The target is an ECF sigma factor.

Target sequence: MAALCKSGYTMDTQHKAIRALLSSMAPTRAEEAVRRVGLPSDEETAVLAVDVHGRSCLQVAEQLYVSVDTVKRLRRSAYQKLQDEIYTTR

Starting nanobody, numbered sequentially along the chain: EVQLVESGGRLVRTGGSLRLSCAASGSLSGIDFIGWFRQAPGKEREVVALINLDSGSIWHADFVKGRFTISRDNAKNTVYLQMNSLKPEDTAVYYCAAIDVVDGRRYWGQGTQVTVSS

The two are predicted to dock like this:
Amino acid sequence: MAALCKSGYTMDTQHKAIRALLSSMAPTRAEEAVRRVGLPSDEETAVLAVDVHGRSCLQVAEQLYVSVDTVKRLRRSAYQKLQDEIYTTR
Amino acid sequence: EVQLVESGGRLVRTGGSLRLSCAASGSLSGIDFIGWFRQAPGKEREVVALINLDSGSIWHADFVKGRFTISRDNAKNTVYLQMNSLKPEDTAVYYCAAIDVVDGRRYWGQGTQVTVSS
């Protein structure tokens, strides 16, 4: 499957695991998991659009009036928080 | 509540093979993933491989790709990690984990030590 937001940079292994985890879940369950975390709204929007609903980073960048690099940065920041919620005992 | 018991960790030589087992008891209701994590001394715990219990989808970290394979025995509620071409950097305590992503619940086994000698 081609990566919708693929670029020349390499994602961290732990972040790749989060992406794989979200993309393999049913969309409604993945959305519920993401919304539970309480991410900043721009980060939540980016992750839901790209990683749960499969939109490209370009589509999301156009929707949000930001650069593709900004969408990638928002997703990276969100992944750290998701990793903490999913793998760490609260 | 699910309980996880890992087994199979031991000392092996570089290039050797080892299979880890994770026996799950209790209810897997609500568990989205079971997987293997590892923690070497002085390092953060890191994900090695995951299996989605609903779809059967499998994921392996790039650093073990082609060498490690996660699998599940549906009849026994047991998850395995087949580890081939072992290297000294694979030395770690290996943990089995069951993850409920939506409710934020995580269940960990006690860990099993894998030591790879030169």

All structures and binding outcomes here are computed predictions, not measurements.

The first trial is Arg106Lys, in the binder's CDR3, and in the model it appears to leave binding no better or worse. Arginine hydrogen-bonds to the backbone of target Glu85, Ile86 and Thr88, whereas lysine keeps only the bond to Glu85, and packing on target Tyr87 is reduced. The full set of bonds is apparently dispensable. The starting design remains the current lead.

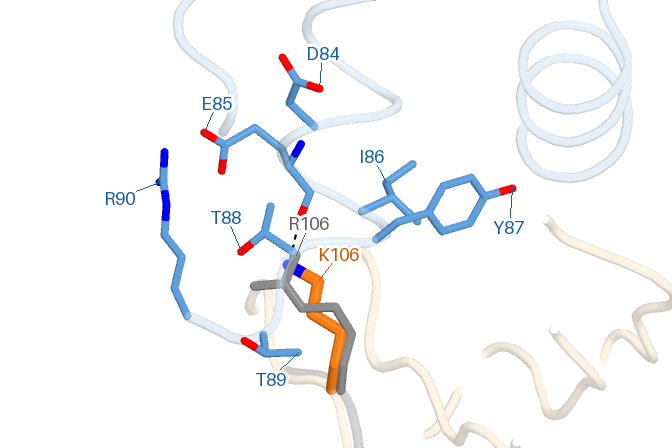
Arg106Lys beside target Glu85 to Thr88, with the old side chain gray, the new one orange and target residues blue. Here and below, any dashes link polar atoms that lie close in one sampled model; a bond that most other predictions lack is treated as absent in the text.

Ile99Leu, also in CDR3, seems to enhance predicted affinity. Both isomers pack against target Tyr87, so the contacts alone do not explain the gain; moving the branch one carbon outward may fit the ring better. Leu99 is carried forward.

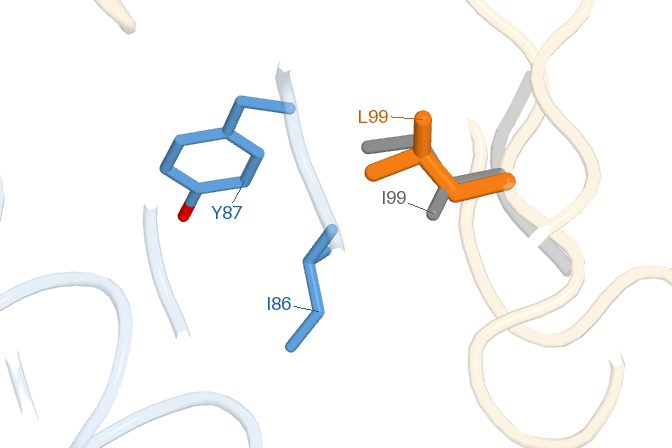
Ile99Leu with target Ile86 and Tyr87.

Pairing Asp32Asn in CDR1 with Gly104Leu in CDR3 is neutral for modelled binding. Target Arg29 loses its salt bridges to binder Asp32 and Asp100. Meanwhile the new leucine settles against target Arg36, Val37 and Glu85, and binder Asp103 pairs with Arg36. A loss and a gain may be cancelling, and neither swap is kept.

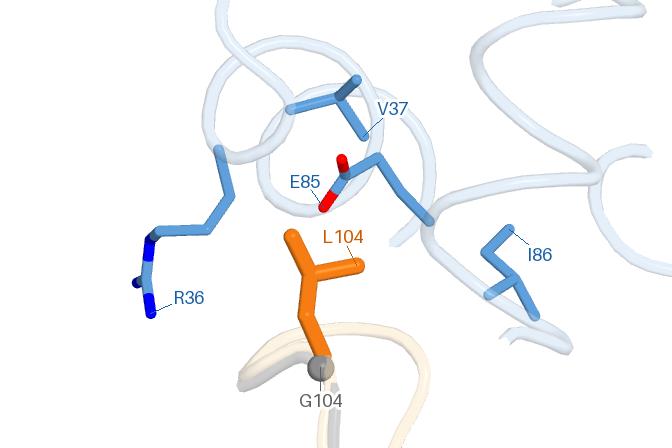
Gly104Leu with target Arg36, Val37 and Glu85.

In the model, Val102Asp in CDR3 appears to leave the binder far worse at binding. The valine lies against target Arg29 and Glu32 and makes a backbone hydrogen bond to Arg36. With aspartate the binder cannot be placed reliably, so I can only infer that a carboxylate is unwelcome so near Glu32. Valine stays.

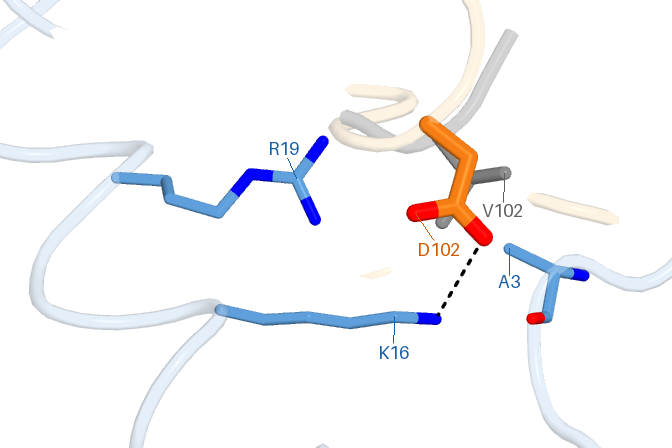
Val102Asp, with the old binder laid onto the new pose and target Ala3, Lys16 and Arg19 drawn.

Together, the CDR3 swaps Leu99Arg and Asp103Ile seem to diminish predicted affinity sharply. In the current lead, Leu99 rests on target Tyr87 and Asp103 only grazes target Arg36; the variant has no trustworthy binding geometry. A charge in place of a hydrophobic contact is a plausible cause, but the trial cannot separate the swaps. Both are dropped.

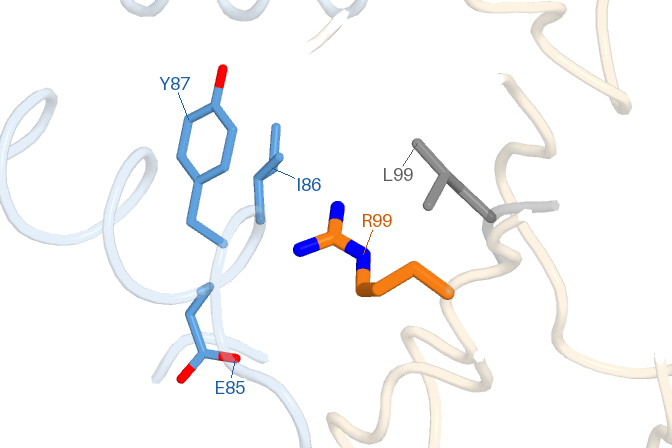
Leu99Arg with target Glu85, Ile86 and Tyr87.

For predicted binding, Asp32Ser in CDR1 is strongly detrimental. The aspartate both packs against target Arg29 and forms a salt bridge with it, while the serine variant finds no convincing placement. Serine is shorter and uncharged, and probably cannot hold the arginine. Asp32 is retained.

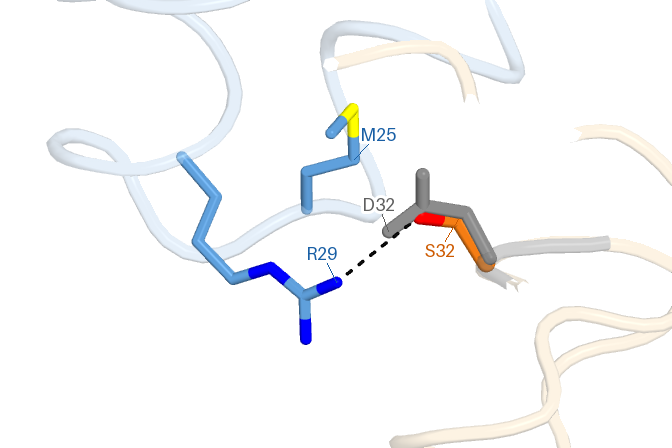
Asp32Ser with target Met25 and Arg29.

Arg106Glu appears to make the binder much poorer at binding in the model. In the current lead this arginine hydrogen-bonds to the backbone of target Glu85 and Thr88 and leans on Ile86 and Tyr87. The glutamate complex is too uncertain to read. Since lysine is tolerated, the site likely needs a positive group that can donate to backbone carbonyls. Arginine stays.

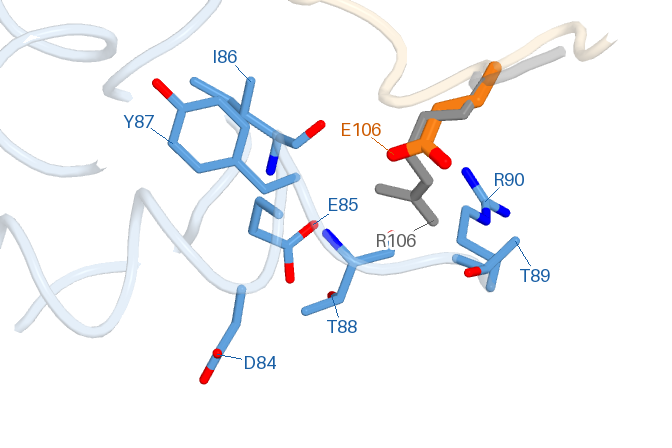
Arg106Glu with target residues Asp84 to Arg90.

Ser55Asn in CDR2, combined with Asp103Tyr in CDR3, seems to raise computed affinity. Ser55 hardly reaches target Ser24, whereas the longer asparagine hydrogen-bonds to its backbone. Position 103 remains peripheral, with tyrosine brushing target Glu32 as well as Arg36. The new bond is a tempting explanation, but neither swap is tested alone. Both enter the current lead.

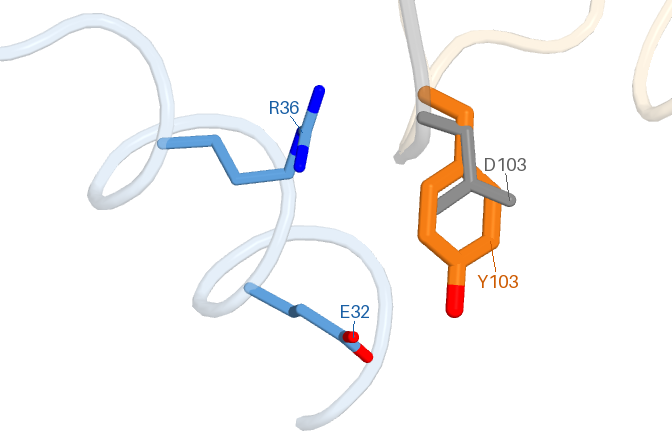
Asp103Tyr with target Glu32 and Arg36.

Ser57Asn, nearby in CDR2, is detrimental to modelled binding. A glancing contact with target Ser24 becomes real packing, and binder Tyr103 closes onto target Arg36, but binder Val47 no longer packs against target Gln14. These shifts do not clearly account for the decline. Ser57 is kept.

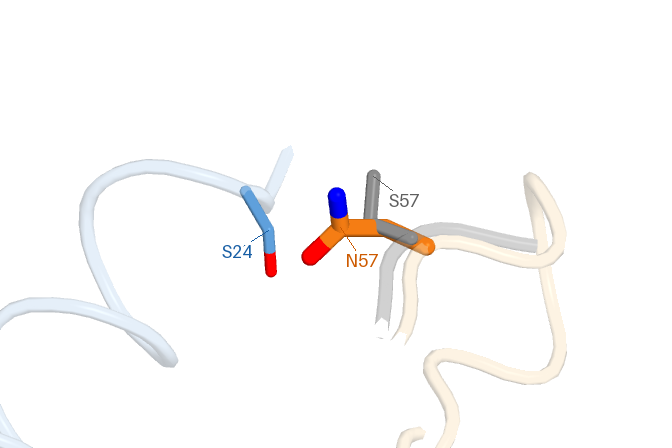
Ser57Asn with target Ser24.

Gly104Leu, now on its own, appears to leave the binder better at binding in the model. Glycine scarcely meets target Glu85, while leucine spans target Arg36, Val37 and Glu85, presumably covering the valine and the aliphatic stems of the charged pair. Binder Val47 and Tyr103 also gain packing on target Tyr87 and Arg36, respectively. Leu104 joins the current lead. In hindsight, Asp32Asn may have masked this benefit, though the background has since changed.

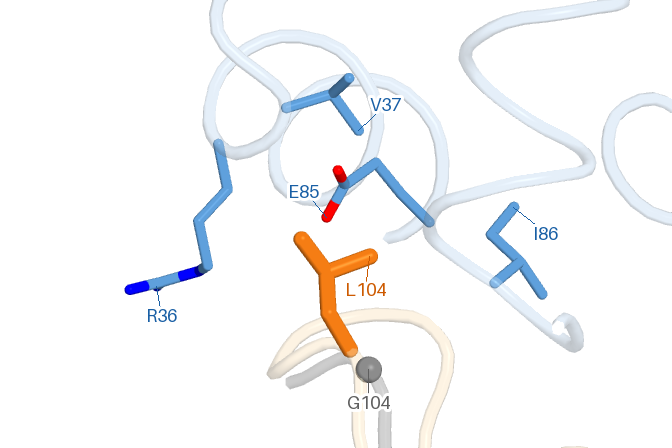
Gly104Leu with target Arg36, Val37, Glu85 and Ile86.

Phe33Tyr in CDR1 with Leu50Phe in CDR2 seems to leave predicted affinity intact. Tyrosine preserves the ring's contact with target Leu21 and Met25 and adds a hydrogen bond to the Leu21 backbone. Phe50 fills out against target Ala17, Ala20 and Leu21, a surface the leucine only skims. However, binder Asn52 loses its hydrogen bonds to target Ser24, and binder Val47 its packing on target Gln14, which may offset the gains. The current lead is unchanged.

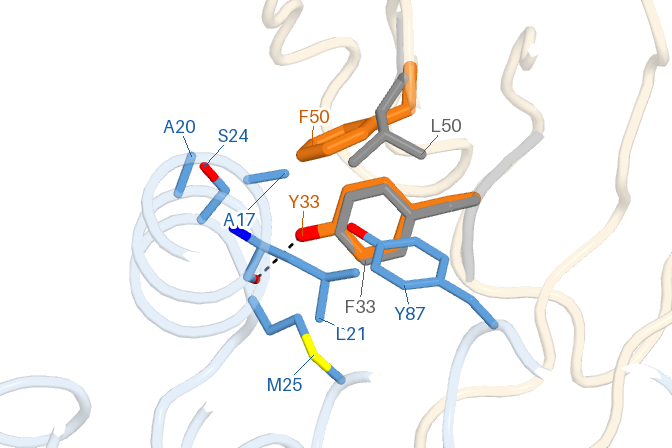
Phe33Tyr and Leu50Phe with target Ala17, Ala20, Leu21, Ser24 and Met25.

For computed binding, Asp32Ala is severely detrimental. The salt bridge to target Arg29 gives way to a faint touch, and binder Leu104 comes off target Glu85, although binder Val101 picks up target Ala33. Taken with the serine result, this suggests that the charge pair is an important anchor. The swap is discarded.

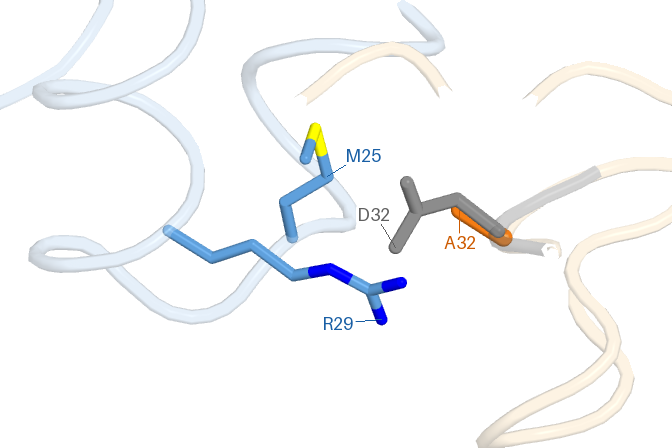
Asp32Ala with target Met25 and Arg29.

In the model, Val101Phe in CDR3 appears to weaken binding. Valine sits among target Leu21, Met25 and Ile86; the ring keeps those contacts and extends to Leu22 and Ala33. Wider contact brings no benefit here, perhaps because this hydrophobic patch accommodates the bulk only with strain. Val101 remains.

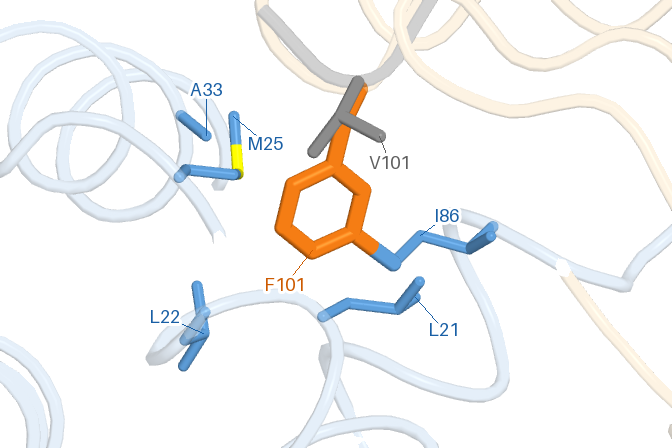
Val101Phe with target Leu21, Leu22, Met25, Ala33 and Ile86.

Asp32Ile together with Val102Leu seems to reduce predicted affinity greatly. Isoleucine forfeits the salt bridge and only brushes target Met25 and Arg29. Leu102 retains the valine's contacts and adds target Ala33. The other swaps at position 32 make me suspect the isoleucine, though the leucine is never tested separately. Neither is carried forward.

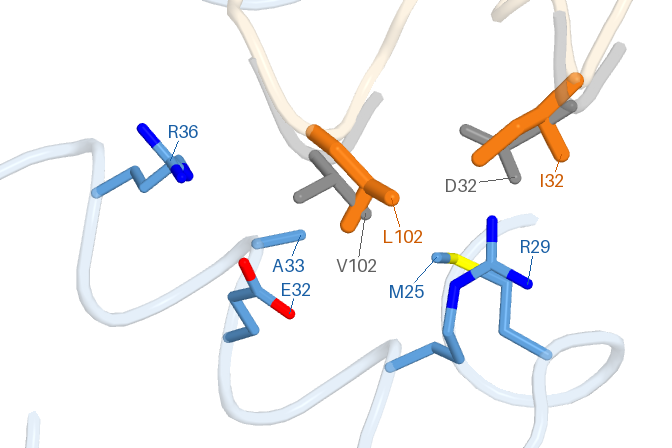
Asp32Ile and Val102Leu with target Met25, Arg29, Glu32, Ala33 and Arg36.

Leu50Phe paired with Leu104Lys is neutral for modelled binding. Phe50 again covers target Ala17, Ala20 and Leu21, while lysine keeps target Glu85 but lets go of Arg36 and Val37. Among other shifts, binder Asp100 gains a salt bridge to target Arg29, and binder Val102 loses its backbone bond to Arg36. The changes may balance, and the current lead stands.

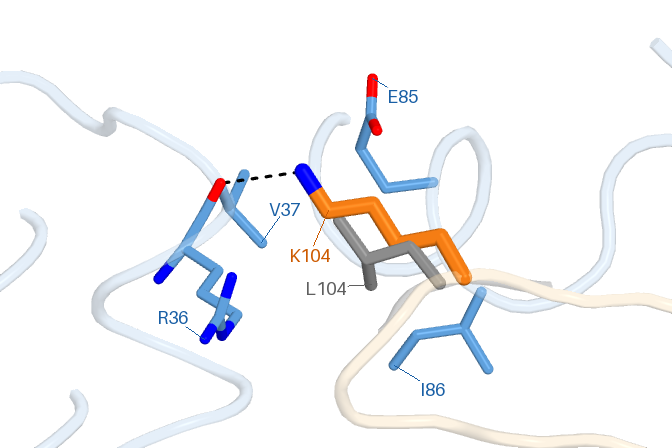
Leu104Lys with target Arg36, Val37 and Glu85.

Leu99Lys appears to leave the binder far worse at binding in the model. Where leucine packs on target Tyr87, lysine makes only marginal contact with it and Ile86. Binder Arg106 also leaves Tyr87, and in the framework Val47 loses its backbone bond to target Gln14 and Phe63 its contact with target Thr13. As the arginine variant hinted, this site seems to tolerate charge poorly. Leucine stays.

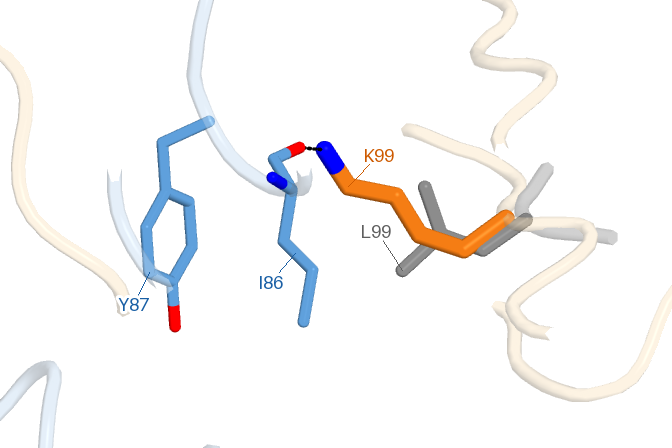
Leu99Lys with target Ile86 and Tyr87.

The best design of the series carries Ser55Asn, Ile99Leu, Asp103Tyr and Gly104Leu. It is predicted to bind far better than the start, with moderate confidence in the modelled interface.

Final sequence: EVQLVESGGRLVRTGGSLRLSCAASGSLSGIDFIGWFRQAPGKEREVVALINLDNGSIWHADFVKGRFTISRDNAKNTVYLQMNSLKPEDTAVYYCAALDVVYLRRYWGQGTQVTVSS

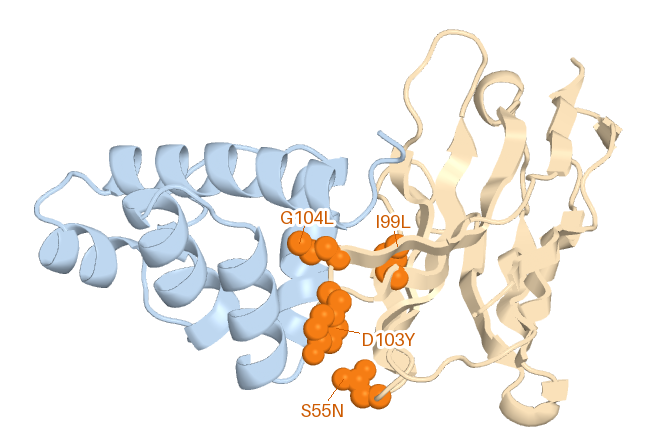
The whole final complex, with the target pale blue, the binder pale orange and side chains that differ from the start as orange spheres.

The predictions favor a binder that combines well-fitted hydrophobic packing with two charged anchors: aspartate at 32 facing target Arg29, and arginine or lysine at 106 facing the target backbone around Glu85. In CDR3 they favor aliphatic side chains, with Leu99 on target Tyr87, a compact Val101 among target Leu21, Met25 and Ile86, Val102 against target Arg29 and Glu32, and Leu104 across target Arg36, Val37 and Glu85. Asn55, which bonds to target Ser24, and Tyr103 are supported only as a pair. Binder Phe33, Val47, Asn52, Trp59, Asp62 and Phe63 line the target from Thr13 to Met25, though none is varied alone.

The predictions argue against removing the negative charge at binder position 32, reversing the charge at 106, putting a positive charge at 99 or aspartate at 102, and enlarging 101 to phenylalanine or 57 to asparagine. Extra contacts alone are a poor guide on this target, since several swaps add them without improving predicted binding.